# A nanobody against a helical face of a Neisseria GntR regulator

A lone phenylalanine was the only aromatic residue in the binding site on this target, a GntR family transcriptional regulator from Neisseria (possibly just one domain of it). Around it lay a helical surface made largely of leucines, serines and acidic side chains. The binder was a nanobody of 126 residues.

Target sequence: MKEFPDLEKRLIMLEVAVQDLEDRSLADSFVLSWLLQRITRQEPTSIEQVRSFLQAQAKTFEPDSVQREHLESLLELVESAQELA

Starting nanobody: QVQLQESGGGLVAAGGSLRLSCAASGNTENINTMGWYRQAPGKERELVASIAGLRNTLYADSVKGRFTISRDNAKNTVYLAMASLKPEDTAVYYCAAAGYFIPKELRGRAEYWQYWGQGTQVTVSS

Predicted structure:
């Protein structure tokens, strides 16, 4: 069995990994927000198709699943970028 | 490269109202998420209200129904309308912003906000 110090080390490493993934996700969000605003200004029909696609994809996953929660968060991102365009 | 300037703070009697403003300047073209934090003496800074885009709002439970966040993107300005003020609302209020969409579950974590104002004092007398 692992000792308590090994468990604490693993928890710290997991917290760092989660932080790194969240930072990467926010960096992706920056680029997506910028691109989606440009698409909204230049191709407004395309942005509505993106929203419909995300809504449909989210419904294919269980209501409490990580996949559905993330797709719904992406829909919120798309809507925020559309509003700011 | 983005500067945030708060205004509208001051002294107000309990039950009164105030409206805070935060004007953004500099490279503002890509600001997605804006919000208000507050810090009372001896306490940690806490999220009060946030808005992504123009309609994606989130409020702290302690201010729901009393405070309203809104945004005028043409003016690069976010507002906090505060009503039914209580002495426990006394704090320095900070404007914050980010160029990316911050998911609601992450908005209470100060490290994910890129830009911060200097703060404006709100004092609610009993």
């Amino acid at each position: 069995m692992k000792e308590f110090p090994d468990l604490e080390k693993r928890l710290i490493m997991l917290e760092v990994a989660v932080q790194d993934l969240e930072d990467r996700s926010l960096a992706d969000s920056f680029v997506l927000s910028w691109l989606l605003q440009r698409i909204t200004r230049q191709e407004p029909t395309s942005i509505e198709q993106v929203r419909s696609f995300l809504q449909a994809q989210a419904k294919t996953f269980e209501p409490d699943s990580v996949q559905r929660e993330h797709l719904e968060s992406l829909l919120e991102l798309v809507e925020s970028a559309q509003e700011l365009a | 490269q983005v500067q945030l300037q708060e205004s509208g703070g001051g002294l107000v009697a309990a039950g009164g109202s105030l409206r805070l403003s935060c004007a953004a300047s500099g490279n503002t073209e890509n600001i997605n998420t804006m919000g208000w934090y507050r810090q009372a003496p001896g306490k940690e800074r806490e999220l009060v209200a946030s808005i992504a885009g123009l309609r994606n709002t989130l409020y702290a439970d302690s201010v729901k129904g009393r405070f309203t966040i809104s945004r005028d993107n043409a003016k690069n300005t976010v507002y906090l309308a505060m009503a039914s003020l209580k002495p426990e609302d006394t704090a320095v209020y900070y404007c914050a912003a980010a160029g990316y969409f911050i998911p609601k579950e992450l908005r209470g974590r100060a490290e994910y906000w890129q830009y911060w104002g200097q703060g404006t004092q709100v004092t609610v007398s009993s």

The structures and binding effects described here came from a structure prediction model, so they are plausible estimates and not measurements. Residues are numbered sequentially along each chain, with no antibody numbering scheme. Each candidate was made from, and compared with, the best design up to that point, called the parent sequence.

## CDR3 along the target's Gln19 to Phe30

The edit E111R reversed a charge in CDR3, where the binder's Glu111 had only grazed the target's Gln19. Predicted binding was improved, and this candidate became the parent sequence. Arg111 lay against Gln19 and formed a salt bridge with the target's Asp23, although the binder's Tyr112 lost its hydrogen bond to Gln19. Near the target's acidic Glu22 and Asp23, a positive side chain probably turned repulsion into attraction.

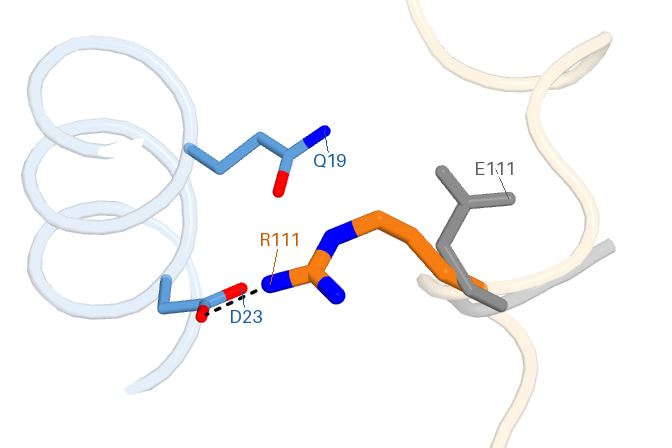
E111R beside Gln19 and Asp23, with the old side chain in gray, the new one in orange and target residues in blue. Only one of the repeated predictions is pictured each time, with dashes for its possible hydrogen bonds; the text counts only contacts that most of the models share.

Y100V replaced a CDR3 tyrosine that rested on the target's Leu26, Ser29 and Phe30. The candidate came out behind in the prediction and was dropped. Valine touched the same residues, so the contacts alone did not explain the loss. A short, branched side chain may have covered this patch less fully than a longer one.

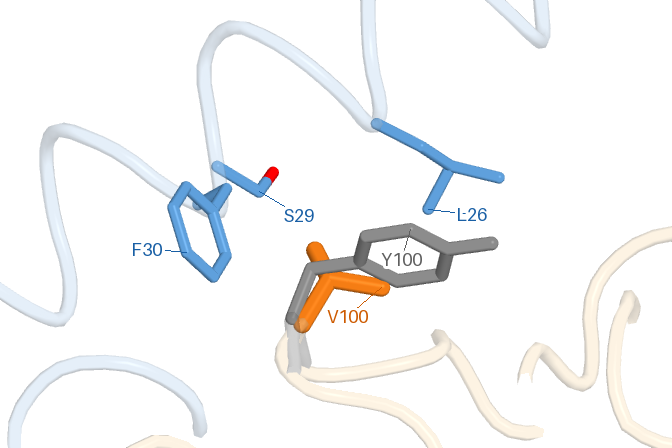
Y100V with the target's Leu26, Ser29 and Phe30.

R109H and Q114Y came together in CDR3. In the parent sequence, Arg109 just brushed the target's Glu22, and Gln114 lay against the target's Phe30. Predicted binding was about unchanged, and neither edit was kept. Neither His109 nor Tyr114 held a steady contact with the target, which suggested that the original contacts had contributed little.

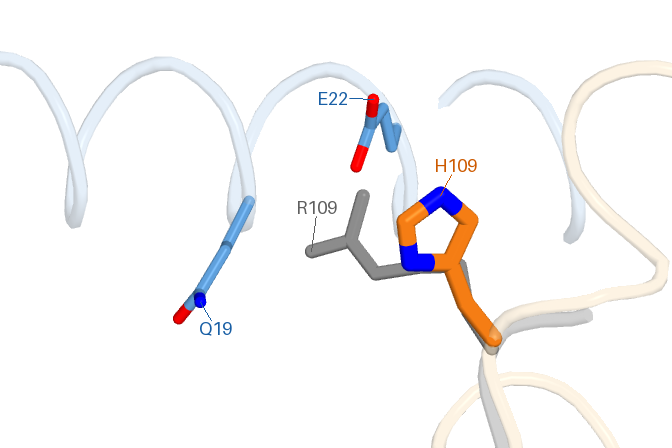
R109H near the target's Gln19 and Glu22.

## Around the target's Glu76, Leu77 and Glu83

One candidate combined R55M in CDR2 with F101D in CDR3. The binder's Arg55 had held the target's Glu83 through packing, a salt bridge and a backbone hydrogen bond, while Phe101 sat on the target's Glu76 and Leu77. The pair was predicted to be very harmful and was discarded. The model could no longer place the nanobody with confidence. Putting a carboxylate beside a leucine and another acid was a plausible cause, though this candidate could not separate the two edits.

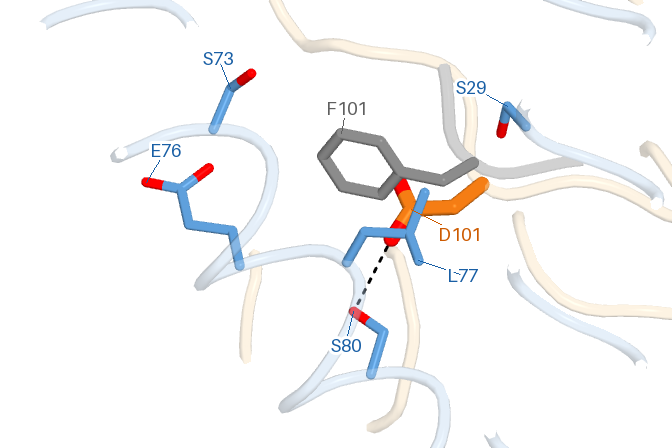
F101D among the target's Ser29, Ser73, Glu76, Leu77 and Ser80.

F101S altered only the binder's Phe101, removing the ring that lay on the target's Glu76 and Leu77. Predicted binding was greatly reduced, so the parent sequence stayed. Serine made only faint contact with the target's Ser29, Leu77 and Ser80, and a new hydrogen bond from the binder's Asn32 to the target's Ser33 did not compensate. The ring had probably buried nonpolar surface that a small polar residue could not cover.

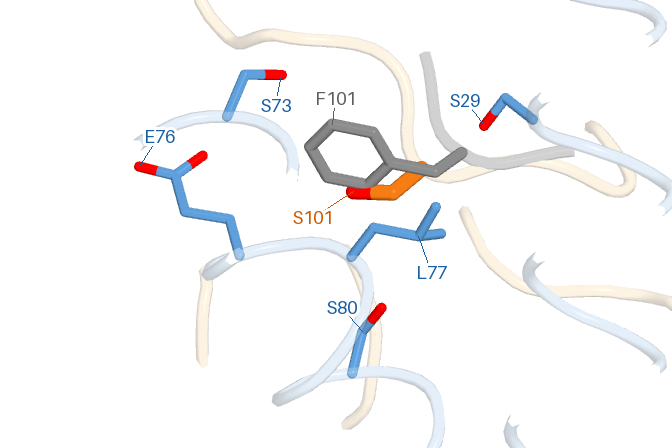
F101S with the target's Ser29, Glu76, Leu77 and Ser80.

F101I put a branched hydrocarbon in place of that same ring on the target's Glu76 and Leu77. It came out behind in the prediction, though by less than serine, and was not kept. Ile101 made a backbone hydrogen bond to the target's Ser29 and settled against Ser33, Ser80 and Leu84. Elsewhere, the binder's Lys104 gained a salt bridge with Glu76, while its framework residues Arg71 and Asn73 left Leu84. Hydrophobicity apparently went only partway without the shape of phenylalanine.

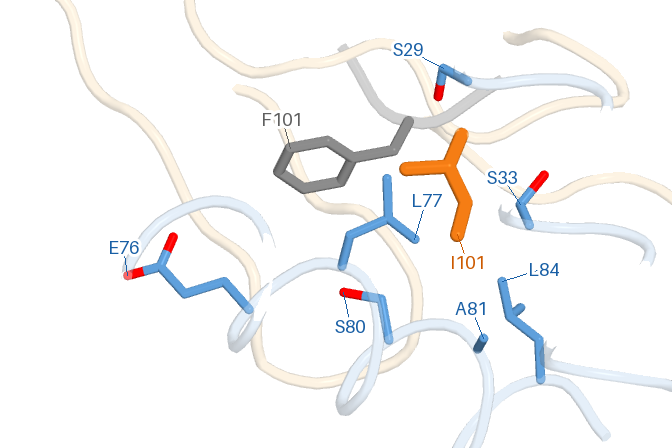
F101I with the target's Ser29, Ser33, Leu77, Ser80 and Leu84.

R55H and R109N exchanged two binder arginines, the first paired with the target's Glu83 and the second scarcely reaching its Glu22. Together they were predicted to be harmless but offered no gain, and the parent sequence stood. His55 retained the packing and backbone hydrogen bond to Glu83, with another hydrogen bond in place of the salt bridge. Asn109 found no stable partner. Neither positive charge seemed essential.

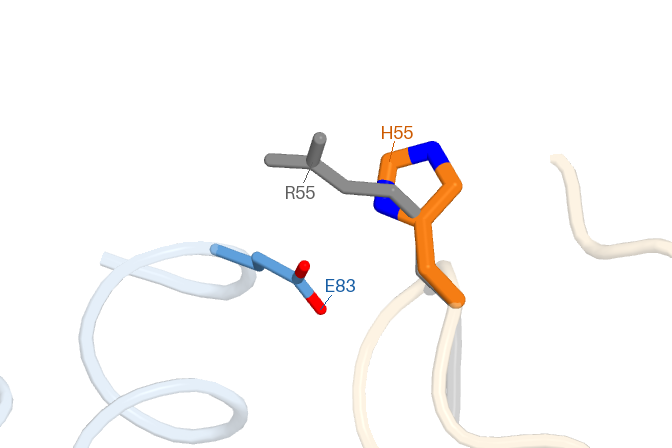
R55H beside the target's Glu83.

## CDR1 and its neighbors near the target's Leu84

I31Y enlarged a CDR1 residue that had lain at the very edge of contact with the target's Leu84. The prediction showed essentially no change, and the edit was left behind. Tyr31 was just as marginal a contact, so the added ring probably had little target surface within reach.

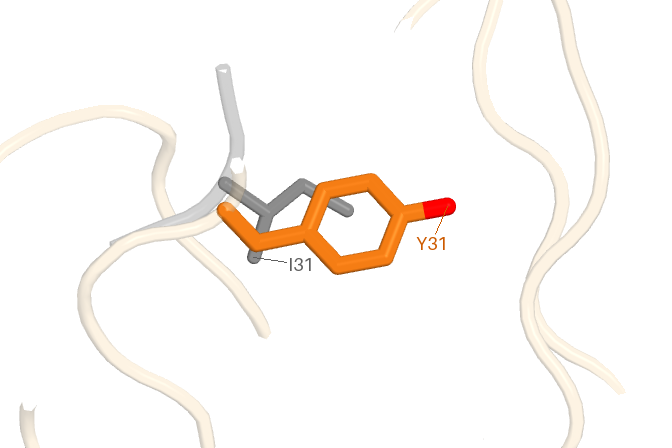
I31Y, with no target residue close enough to be drawn.

N32I in CDR1 was paired with L54S in CDR2. The binder's Asn32 had hydrogen-bonded to the target's Ser80 and touched Leu84. Its Leu54 had leaned on the target's Glu83 and Leu84, with a backbone hydrogen bond to Glu83. Predicted binding was reduced, and both edits were dropped. Ile32 kept only the Leu84 contact, Ser54 traded its packing for a further hydrogen bond to Glu83, and the binder's Arg55 lost its packing and backbone bond there. A looser fit on this helix was a likely cause, with the blame undivided between the edits.

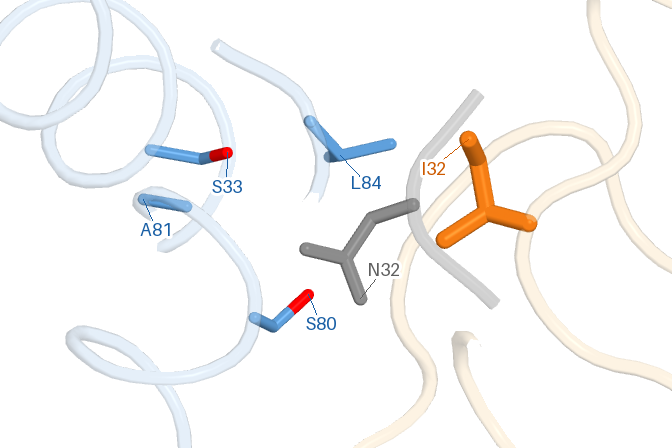
N32I with the target's Ser33, Ser80, Ala81 and Leu84.

N32F and G99D changed the binder's Asn32, which contacted the target's Ser80 and Leu84, and its Gly99 in CDR3, which skimmed the target's Phe30. The candidate came out ahead in the prediction and became the parent sequence. Phe32 gave up the hydrogen bond but spread across the target's Ser33, Gln37, Ser80, Ala81 and Leu84, while Asp99 only lightly touched Phe30 and Ser33. The binder's Phe101 also gained a backbone hydrogen bond to Ser33. A ring spanning both helical stretches offered an attractive explanation, but neither edit was tested alone.

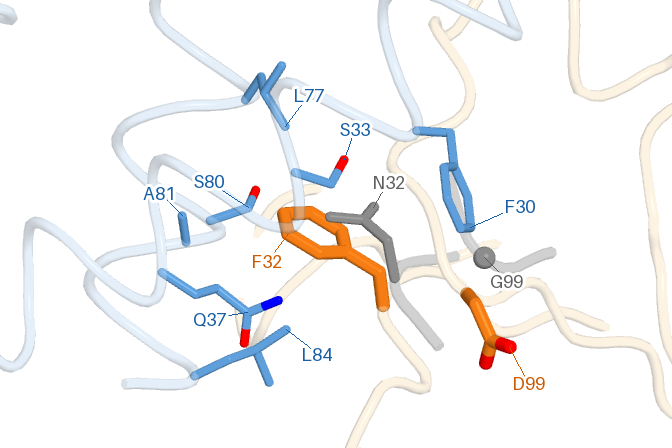
N32F and G99D with the target's Phe30, Ser33, Gln37, Ser80, Ala81 and Leu84.

G53F added a ring in CDR2, and the accompanying Y112A removed one in CDR3. Gly53 had hardly touched the target's Ser80, Glu83 and Leu84. Tyr112 had hydrogen-bonded to the target's Glu22 and Asp23 and rested on Glu22 and Leu26. The combination was predicted to be harmful and was set aside. Phe53 reached the target's Gln37, Ser80, Ala81, Glu83 and Leu84, but the binder's Phe32 and Leu54 both lost contact with Leu84, and Ala112 retained only Leu26. The new ring may have competed for occupied space, and the lost tyrosine bonds may also have mattered.

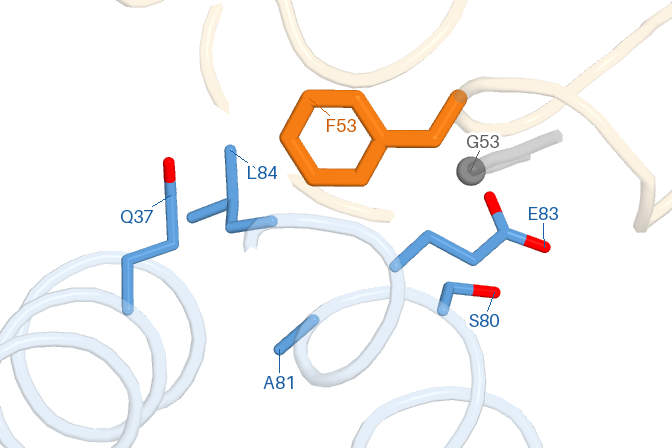
G53F with the target's Gln37, Ser80, Ala81, Glu83 and Leu84.

## CDR3 around the target's Leu26, and CDR2 at its Glu83

Y100R and W113Y replaced two aromatic residues in CDR3. Tyr100 had lain on the target's Leu26 and Phe30, whereas Trp113 had no consistent target contact. The pair was predicted to be helpful and was carried forward as the parent sequence. Arg100 kept both packing contacts and added a hydrogen bond to the backbone of Leu26. The binder's Asp99 settled onto Phe30, and its Tyr112 shifted its hydrogen bonding from the target's Glu22 toward Asp23. Arginine's long stem and polar tip probably suited this spot, although Tyr113, still away from the target, could have helped by shaping the loop.

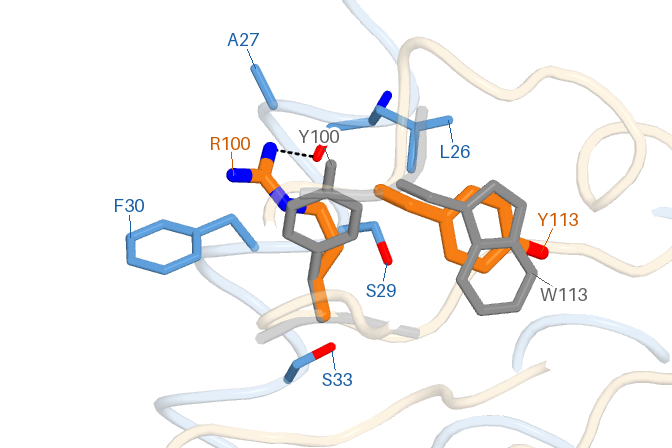
Y100R and W113Y with the target's Leu26, Ala27, Ser29, Phe30 and Ser33.

L54M came with Y112I. The binder's Leu54 had met the target's Glu83 through packing and a backbone hydrogen bond. Its Tyr112 had covered the target's Glu22, Asp23 and Leu26, hydrogen-bonding to both the side chain and backbone of Asp23. This candidate fell far behind in the prediction and was discarded. Met54 preserved the Glu83 contacts and added the target's Leu84, whereas Ile112 touched only Leu26. The missing tyrosine was therefore the likelier cause.

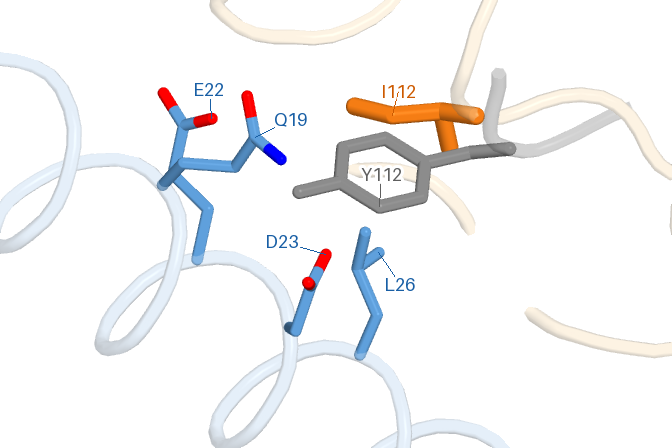
Y112I with the target's Gln19, Glu22, Asp23 and Leu26.

D99T and F101Y altered the binder's Asp99, which lay against the target's Phe30, and its Phe101, which sat on the target's Glu76 and Leu77 with backbone hydrogen bonds to Ser29 and Ser33. Predicted binding was sharply reduced, and neither edit was retained. Thr99 only grazed Phe30. Tyr101 kept the backbone bonds and Leu77 but lost Glu76, as did the binder's Asn56, and Arg100 lost its bond to the target's Leu26. The added hydroxyl may have disturbed a snug fit, though the threonine could have shared responsibility.

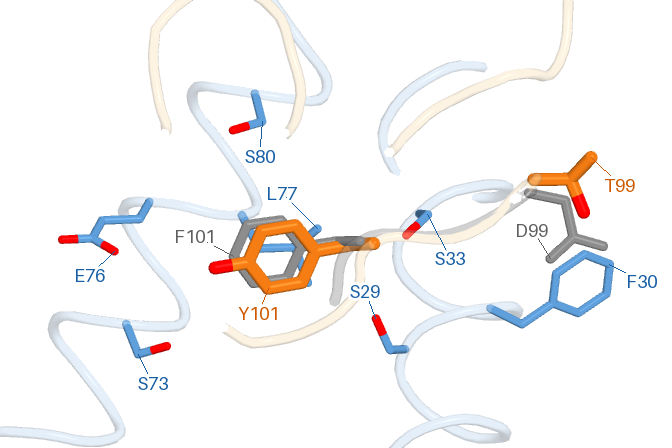
F101Y and D99T with the target's Ser29, Phe30, Ser33, Glu76 and Leu77.

R55Q neutralized the binder arginine that formed a salt bridge, a backbone hydrogen bond and a packing contact with the target's Glu83. It left predicted binding about where it was, so the parent sequence remained. Gln55 kept the packing and backbone bond without the salt bridge. As with histidine, the charge appeared dispensable, perhaps because water weakened the ion pair.

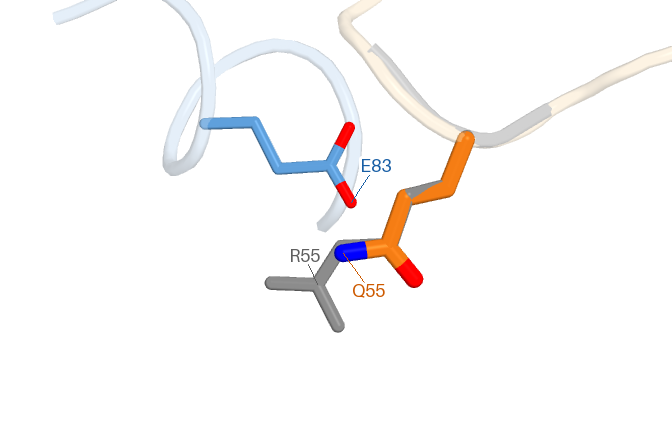
R55Q beside the target's Glu83.

Y112L changed only the binder's Tyr112, with its packing on the target's Glu22, Asp23 and Leu26 and its hydrogen bonds to Asp23. The edit was predicted to be very harmful and was dropped. Leu112 reached only Leu26, and the binder's Pro103 and Leu106 came away from the target's Leu26 and Glu22, respectively. A new salt bridge from the binder's Arg111 to Glu22 did not make up for this. Like alanine and isoleucine, leucine lacked the ring and hydroxyl that seemed to secure this part of CDR3.

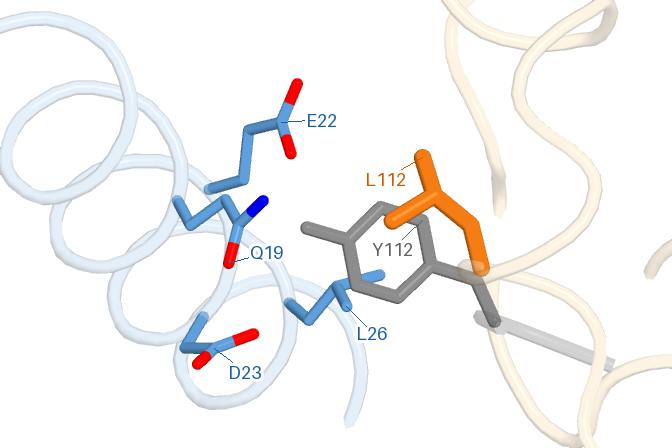
Y112L with the target's Gln19, Glu22, Asp23 and Leu26.

D99L and R100F made two neighboring binder residues nonpolar. Asp99 had rested on the target's Phe30, and Arg100 on its Leu26 and Phe30, with a hydrogen bond to the Leu26 backbone. Predicted binding was reduced, and the parent sequence was kept. Leu99 made only slight contact with the target's Phe30 and Ser33, while Phe100 covered Leu26, Ser29 and Phe30 without the hydrogen bond. Either loss could have mattered, and added hydrophobicity was evidently not enough here.

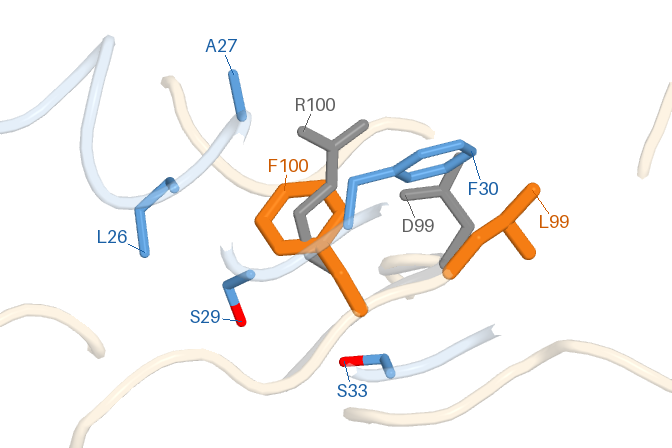
R100F and D99L with the target's Leu26, Ser29, Phe30 and Ser33.

## The whole interface

The best design carried N32F, G99D, Y100R, E111R and W113Y. Its predicted binding was far better than that of the starting nanobody, and its interface was modelled with confidence.

Final nanobody: QVQLQESGGGLVAAGGSLRLSCAASGNTENIFTMGWYRQAPGKERELVASIAGLRNTLYADSVKGRFTISRDNAKNTVYLAMASLKPEDTAVYYCAAADRFIPKELRGRARYYQYWGQGTQVTVSS

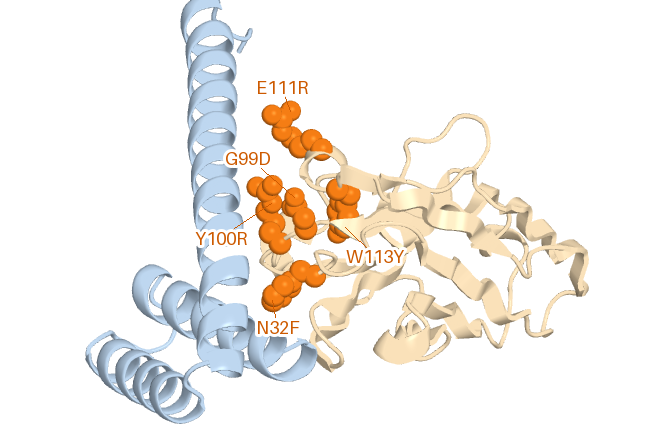
The final complex, with the target in pale blue, the binder in pale orange and the side chains that differ from the start as orange spheres.

The predictions most clearly favored two aromatic anchors on the binder: Phe101 against the target's Glu76 and Leu77, and Tyr112 across its Glu22, Asp23 and Leu26. They also favored a positive side chain at binder position 111, facing the target's Asp23.

With less certainty, because these edits came in pairs, they favored a phenyl ring at binder position 32 between the target's Ser33 and Leu84, aspartate at 99 against Phe30, and arginine at 100, able both to pack and to bond to the Leu26 backbone. CDR2 held the target's Glu83 through backbone bonds and packing at positions 54 and 55. Binder positions 31, 55, 109 and 114 appeared tolerant of change.

The predictions argued against small, polar or branched residues at binder position 101, aliphatic residues at 112 and valine at 100. More tentatively, they discouraged tyrosine at 101, a second ring at 53 beside Phe32, and a wholly nonpolar pair at 99 and 100.